Side-chain replacements in a minibinder against Geminicoccus RuvX

The surface that this binder covered on the Holliday junction resolvase RuvX from Geminicoccus consisted mainly of a short strand, the loop leading into it, and a helix near the C-terminus with its own preceding loop. It offered a mixture of nonpolar and charged side chains to a helical minibinder of 63 residues.

Target sequence: ATVALSIAMDLWSPAHEIGRSGQRAAKGARKLVATSIFRNHADFAATLPRRGGLLALDVSKRAIGLAGTDAERRMVTPLFTHPRKSWAHDRETLVQLVRKRATVALVVGWPLGLDDQEGQACDRVRNFLDLLVPVLNLPVLLQDERFTTGGVEAAIEAGDLPPPGKDGKIDHLAAALILDEALHHIGRPAVA

Starting binder: SVTEKFRKLFRLVSEYGGGDDRIVREFLEFFIRSKRSGNPKEFELAIDIMAKIIERRIERRRR

Here is the predicted structure of the unmutated complex.
Amino acid sequence: ATVALSIAMDLWSPAHEIGRSGQRAAKGARKLVATSIFRNHADFAATLPRRGGLLALDVSKRAIGLAGTDAERRMVTPLFTHPRKSWAHDRETLVQLVRKRATVALVVGWPLGLDDQEGQACDRVRNFLDLLVPVLNLPVLLQDERFTTGGVEAAIEAGDLPPPGKDGKIDHLAAALILDEALHHIGRPAVA
Amino acid sequence: SVTEKFRKLFRLVSEYGGGDDRIVREFLEFFIRSKRSGNPKEFELAIDIMAKIIERRIERRRR
């Protein structure tokens, strides 16, 4: 990932010389990418404009569950589950969706283990974001999924749904729960 | 029944959305797609999840 970004910046290289002197001024582009991924809700919220919709992604091996808000962040709606294909196809779907919805920031599920450790699922999300963040240049909140999936888990335990990762058909519902939890922590109305 | 649950949810979303037709339209488009999947348990789960989300939103406004 780091090598790929370095190569991409070199291929951008009429700006390579500009990048050296402009890199101190434009260092924000790389630093902005590094500083545009947040785990802290308050820090993420501080980056948001007053209006603008959020888009949530639940990234798995085979699918990306998608949910969004309206511009005032009042309502969370599940959108669809995108079956993952090549990066080029996945990228195009996400770029088009962000553009269509005028998305101002992303909320991405962060699949920590029960022991609060990052496993292969977190590595998958990190690798995906290494590709996506430079393309979209939007702030990203990594939302802990452990508090948001209980209803889906209960339905699975009751036999009402297949386990996650079998069909991928409900990933957009998981994305909606992830987004609602993030809004609970960042989207509180002004208080007197 | 599932139909009664959906009707109740639709009323809540319409009231909460404050007349924003785009919010209601997007809600309906999602549930039309969900019904087309042909799995009634997934459809009812979607109703239950969305009801929890909207009820949490309404409760937060009261606070």
């Amino acid at each position: 990932a780091t090598v790929a970004l370095s190569i991409a910046m070199d291929l951008w290289s009429p700006a390579h010389e500009i990048g050296r002197s402009g890199q101190r001024a434009a260092k924000g582009a790389r630093k902005l990418v590094a500083t545009s991924i947040f785990r802290n809700h308050a820090d993420f919220a501080a980056t948001l404009p007053r209006r603008g919709g959020l888009l949530a992604l639940d990234v798995s091996k085979r699918a990306i569950g998608l949910a969004g808000t309206d511009a005032e962040r009042r309502m969370v709606t599940p959108l669809f589950t995108h079956p993952r294909k090549s990066w080029a196809h996945d990228r195009e779907t996400l770029v088009q969706l962000v553009r269509k919805r005028a998305t101002v920031a992303l909320v991405v599920g962060w699949p920590l283990g029960l022991d609060d450790q990052e496993g292969q699922a977190c590595d998958r999300v990190r690798n995906f974001l290494d590709l996506l963040v430079p393309v979209l240049n939007l702030p990203v909140l990594l939302q802990d999924e452990r508090f948001t999936t209980g209803g889906v888990e209960a339905a699975i335990e009751a036999g009402d749904l297949p386990p996650p990762g079998k069909d991928g058909k409900i990933d957009h519902l998981a994305a909606a729960l992830i987004l609602d939890e993030a809004l609970h922590h960042i989207g509180r109305p002004a208080v007197a | 029944s599932v139909t009664e649950k959906f009707r109740k949810l639709f009323r809540l979303v319409s009231e909460y959305g404050g007349g924003d037709d785009r919010i209601v339209r997007e809600f309906l488009e999602f549930f039309i797609r969900s019904k087309r999947s042909g799995n009634p348990k997934e459809f009812e789960l979607a109703i239950d999840i969305m009801a929890k989300i909207i009820e949490r939103r309404i409760e937060r406004r009261r606070r």

All structures were computed, as was every verdict on whether a change helped, hurt or preserved binding; nothing was measured. Each variant was made from the best design at that point, called the parent, and every replacement was in the binder.

1. The binder with S34R was predicted to be a far weaker hit than the parent. S34, in helix 2, had no steady contact with the target, and the arginine variant could not be placed with confidence. There may have been too little room for a long, charged side chain.

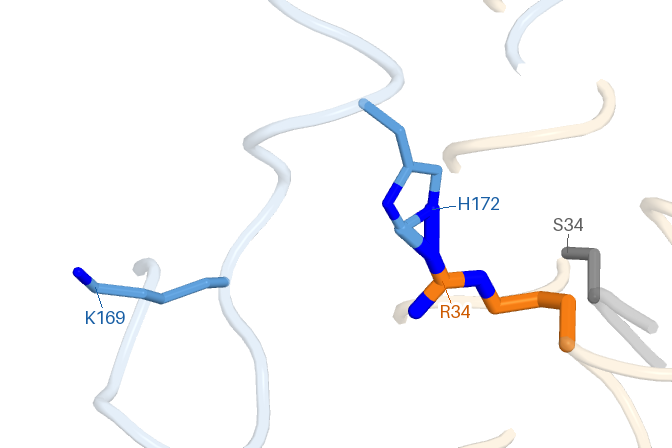
S34R is shown near target K169 and H172, with the old side chain gray, the new one orange and target residues blue. Dashes in these pictures mark polar contacts in a single prediction; the text counts only contacts that most of the models share.

2. The M50Q mutant was expected to bind less avidly than the parent. M50, in helix 3, had rested against target P78, whereas glutamine hydrogen-bonded to the backbone of target V76. Binder E26, F30 and R56 also lost their packing against target T77, H172 and H184, respectively. The new hydrogen bond apparently did not make up for the fit of methionine.

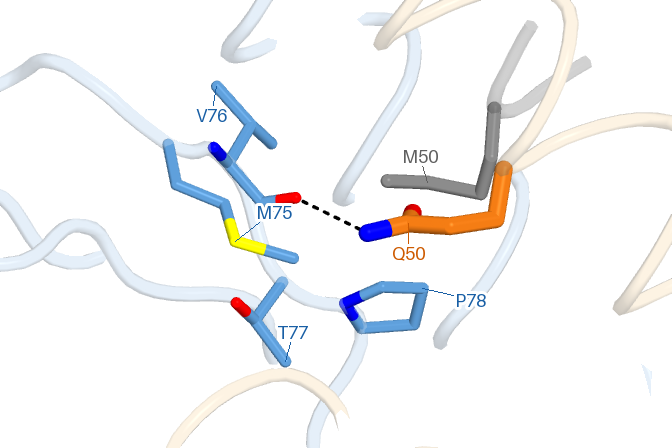
M50Q is shown with target M75, V76, T77 and P78.

3. After I53Y, the modelled binder bound far more loosely. I53, in helix 3, had nestled against A176, L177 and D180 on the target helix, and no reliable binding arrangement emerged with tyrosine. The likeliest reading was that a space suited to a compact aliphatic group could not take a large ring with a polar tip.

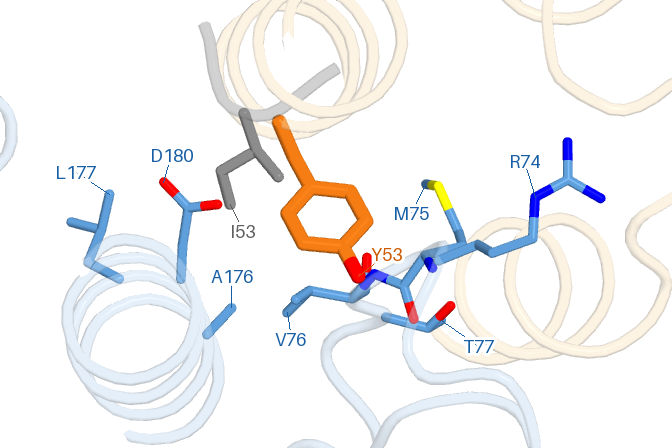
I53Y is laid onto the earlier design's pose, among target residues including A176, L177 and D180.

4. Once Y16E was made, the binder was predicted to grip about as tightly as the parent, which was retained. Y16, in helix 1, had lain against target R74 and formed hydrogen bonds with it involving the backbone of each residue. Glutamate only grazed target R74 and M75, but binder R57 gained a hydrogen bond to the R74 backbone, which may have offset the loss.

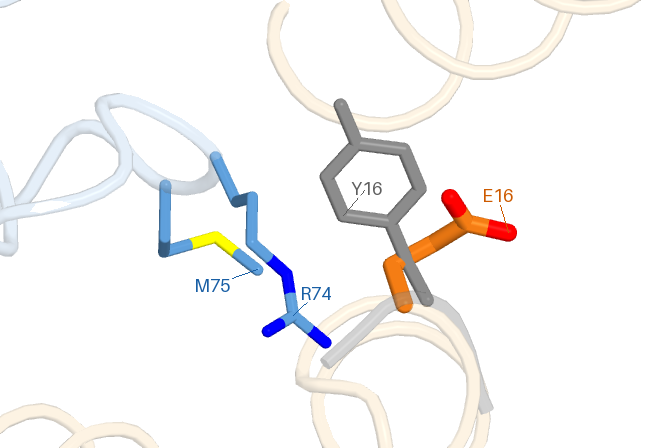
Y16E is shown beside target R74 and M75.

5. With K35A, computed binding improved, and this variant became the parent. Neither lysine nor alanine at this helix 2 position made a lasting target contact, so the contacts did not explain the gain. Alanine favors helical structure and might have steadied the binder itself.

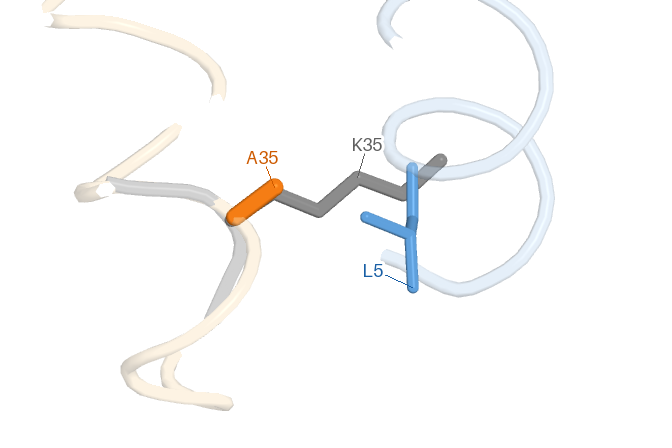
K35A is shown with target L5, the old binder laid onto the new pose.

6. Relative to the parent, now carrying K35A, R33H seemed to disfavor complex formation in the model. R33, in helix 2, had hydrogen-bonded to the backbone of target L79. Histidine made no consistent contact, and binder E26 lost its packing against target T77. The shorter side chain probably could not span the distance to the strand.

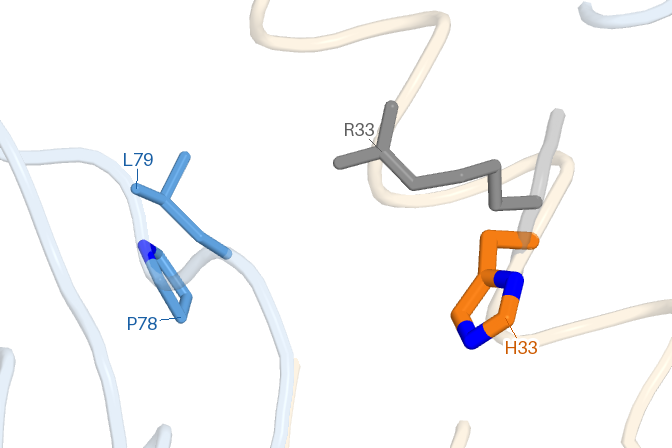
R33H is shown with target P78 and L79.

7. The binder with E26T came out as a far weaker predicted hit than the parent. E26, in helix 2, had leaned on target T77 and formed a salt bridge with target R101. Threonine is short and uncharged, so it presumably could not keep that pairing, although the variant's placement was too uncertain to show this.

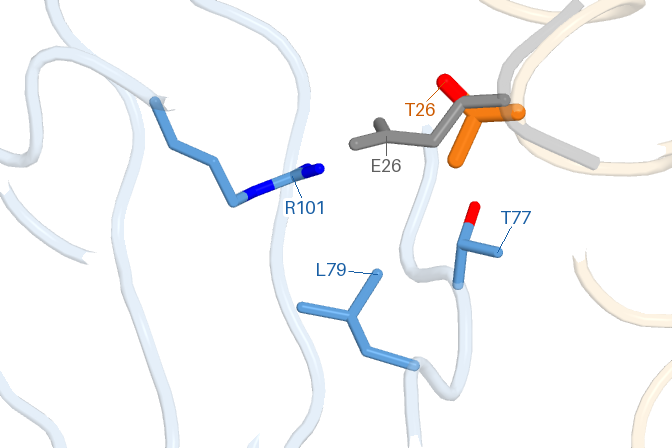
E26T is shown with target T77, L79 and R101.

8. The M50Y mutant was expected to bind less avidly than the parent. Where methionine had touched target P78, tyrosine lay across M75, T77 and P78 and hydrogen-bonded to T77. Binder Y16 also gained contact with target M75, but binder E26 lost its packing against T77, as it had with M50Q. Both results suggested that flexible, nonpolar methionine suited its surroundings better than a side chain offering extra hydrogen bonds.

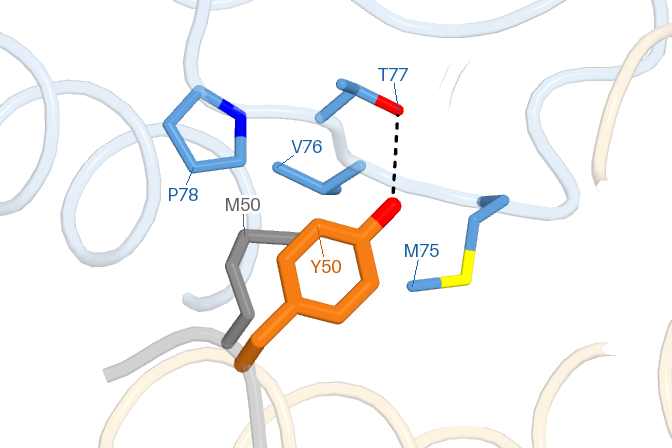
M50Y is shown against target M75, V76, T77 and P78.

9. After F30H, the binder was predicted to bind far more loosely. In the parent, the F30 ring on helix 2 sat against target P78 and H172, while the histidine variant gave no trustworthy complex. Histidine is aromatic too, but smaller and more polar, so the site probably depended on the hydrophobic face of phenylalanine.

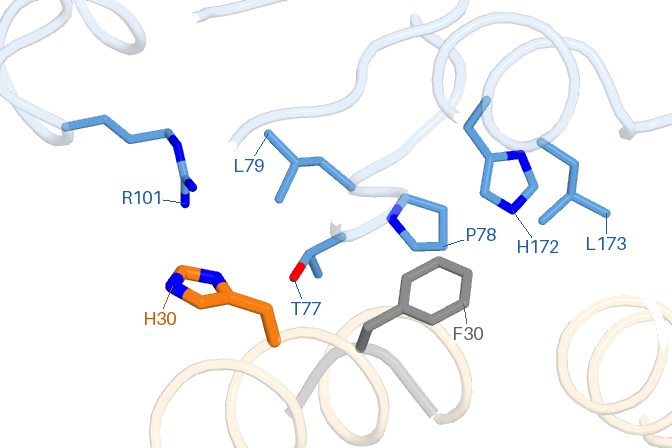
F30H is shown among target residues including P78, H172 and L173.

10. With I23L in place, the modelled grip was about as tight as the parent's, and the replacement was not kept. Both isomers at this helix 2 position contacted target D70 and M75, though the binder shifted. Binder D20 gained a salt bridge with target R74, binder F27 took over from I54 against target M75, and binder R61 was no longer close to the like-charged R74. These changes appeared to balance out.

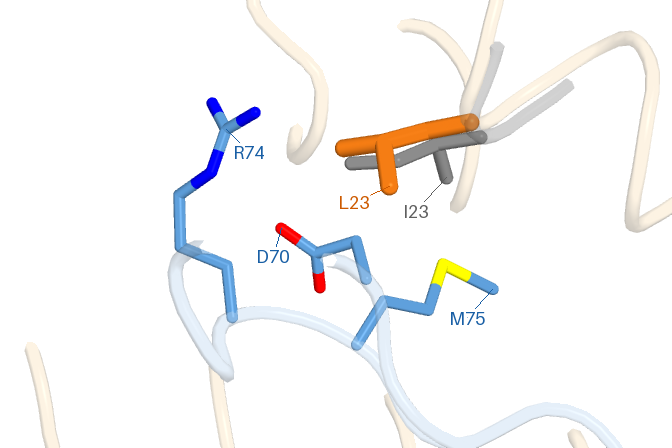
I23L is shown with target D70, R74 and M75.

11. With D21N, predicted binding held steady, and the parent stayed as it was. Neither residue at this helix 2 position engaged the target in a sustained way, so the negative charge seemed to matter little.

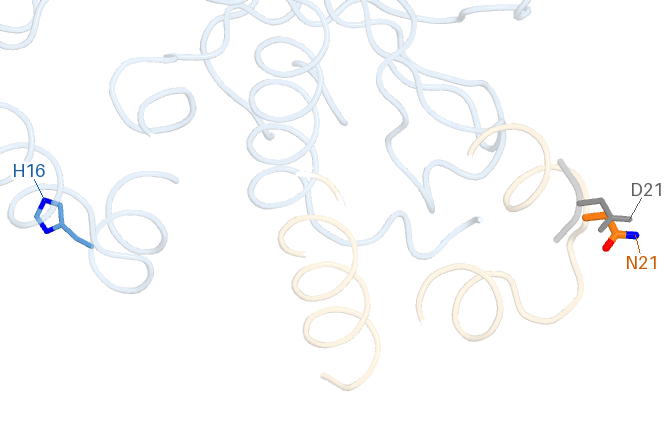
D21N is shown with target H16.

12. Relative to the parent, R60E was computed to favor complex formation, and it was carried forward alongside K35A. R60, in helix 3, had lain against target H184 and hydrogen-bonded to its backbone. Glutamate kept the packing and hydrogen-bonded to the histidine side chain instead, while binder R57 lost contact with target L183. The new bond may have been the better one, or an acidic residue may have eased repulsion in the binder's arginine-rich tail.

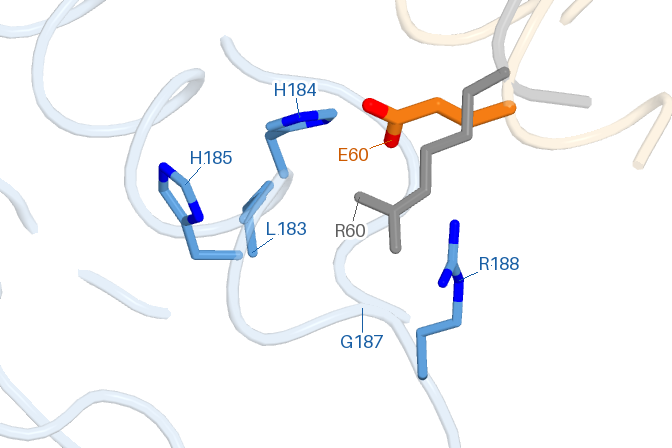
R60E is shown with target H184 and nearby L183, H185, G187 and R188.

13. The binder with S34R, now built on K35A+R60E, was again a far weaker predicted hit than its parent. Serine had made no steady contact, and arginine merely brushed target H172. Meanwhile binder R33 lost its hydrogen bond to the target L79 backbone, and binder I23 and L45 came away from target R74 and I170, respectively. The bulky residue seemed to disturb the wider interface while adding almost nothing.

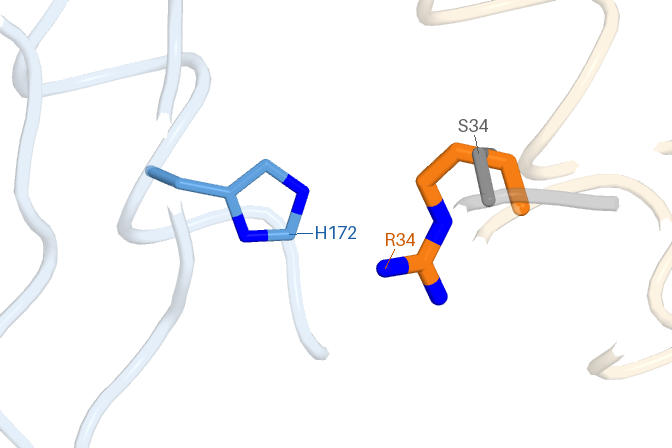
S34R is shown beside target H172.

14. The F31D mutant was expected to bind far less avidly than the parent. Neither residue at this helix 2 position held a target contact, yet binder E26, F30 and R33 lost their respective interactions with target T77, H172 and L79. E26 now met target D70, binder D20 formed a salt bridge with target R74, and binder R22 came near the like-charged target R51. F31 plausibly supported the binder's own hydrophobic core, where a charge would be costly.

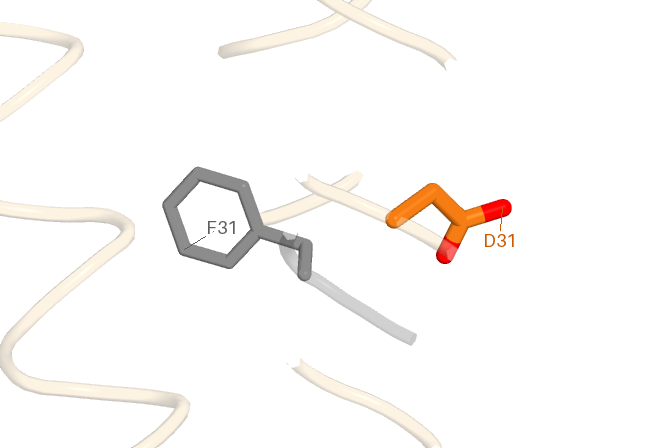
F31D is shown with no target residue close enough to be drawn.

15. After I49Q, the binder was predicted to bind far more loosely. I49, in helix 3, had fitted against target L173 and L177, and the glutamine variant could not be positioned reliably. Leucine side chains offer an amide no hydrogen-bonding partners, which probably made glutamine expensive to bury there.

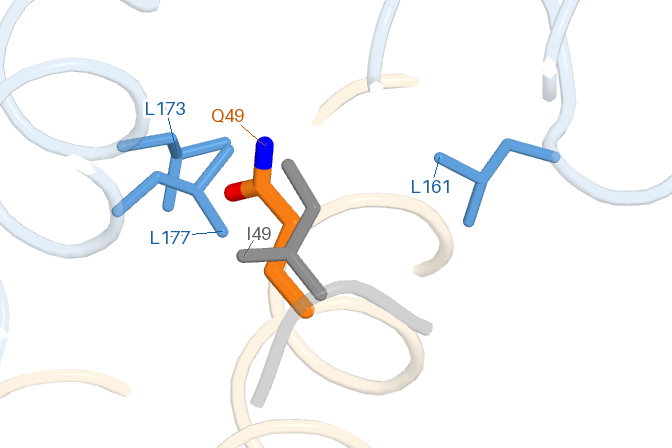
I49Q is laid onto the earlier design's pose, with target L161, L173 and L177.

16. Once R61K was made, the computed grip was about the same as the parent's, so arginine stayed. Both side chains, near the end of helix 3, put a positive charge close to target R74, presumably leaving any repulsion intact. Elsewhere, binder E42 and R56 gained packing against target I170 and D180, while binder E44, L45 and D48 lost it against target P162, I170 and L161.

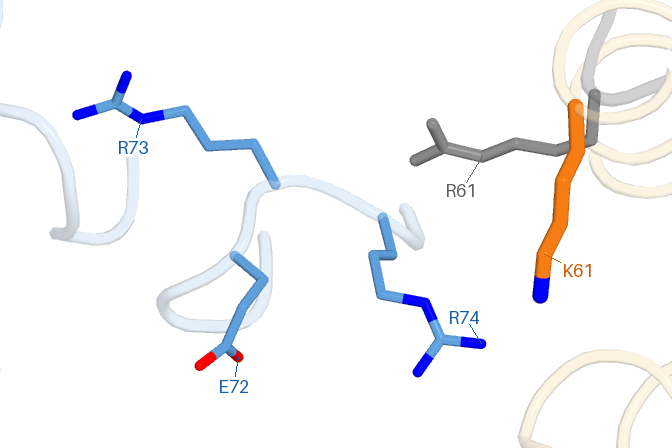
R61K is shown with target E72, R73 and R74.

17. Relative to the parent, F31N was predicted to disfavor complex formation strongly. Position 31 again had no stable target contact before or after, and the only change, a new contact between binder I53 and target V76, did not explain the drop. Since neutral asparagine and charged aspartate both fared badly, the likely problem was the loss of phenylalanine's hydrophobic bulk within the binder.

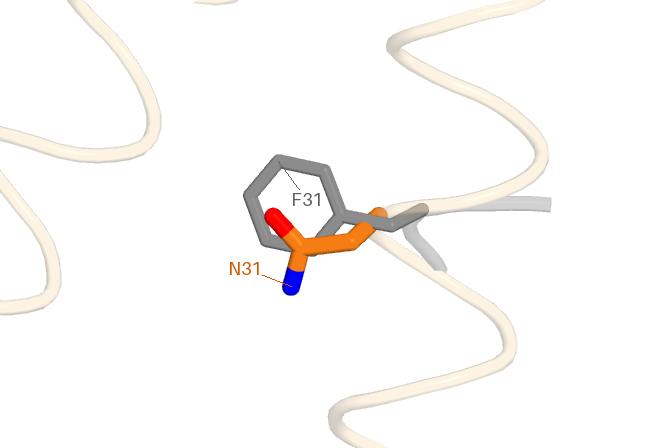
F31N is shown without target residues, none being near enough to draw.

The best design overall was K35A+R60E, which had a confidently modelled interface and was predicted to bind far better than the starting binder.

Final binder: SVTEKFRKLFRLVSEYGGGDDRIVREFLEFFIRSARSGNPKEFELAIDIMAKIIERRIEERRR

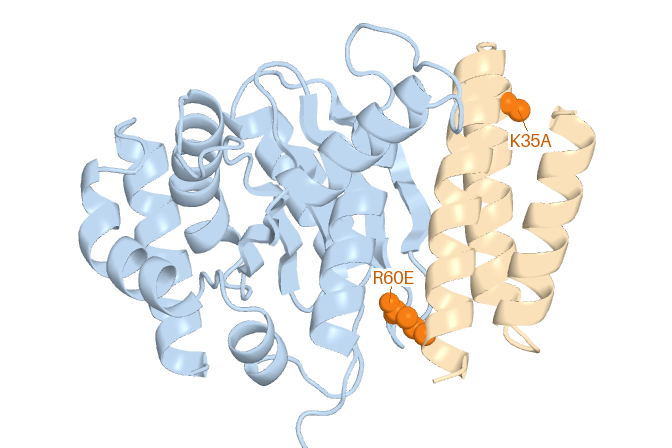
The whole final complex is shown with the target pale blue, the binder pale orange and the side chains changed by K35A+R60E as orange spheres.

For this target, the predictions favored a closely fitted nonpolar center. Binder I49 and I53 supplied compact aliphatic side chains for target L173, A176 and L177, while the hydrophobic ring of binder F30 and the flexible M50 covered target P78. At binder position 23, either isoleucine or leucine served against target D70 and M75.

Around that center, they favored polar side chains with sufficient reach: on the binder, glutamate at 26 for target R101, arginine at 33 for the target L79 backbone, and glutamate at 60 for target H184. Away from direct contact, they preferred phenylalanine at binder position 31 and alanine over lysine at 35. Binder positions 16, 21 and 61 each tolerated the one replacement tried, without gain.

The binder changes that the predictions argued against were more polar residues at 30, 31 or 49, tyrosine at 53, arginine at 34, shorter side chains at 26 or 33, and glutamine or tyrosine at 50, even though both of those added a hydrogen bond to the target.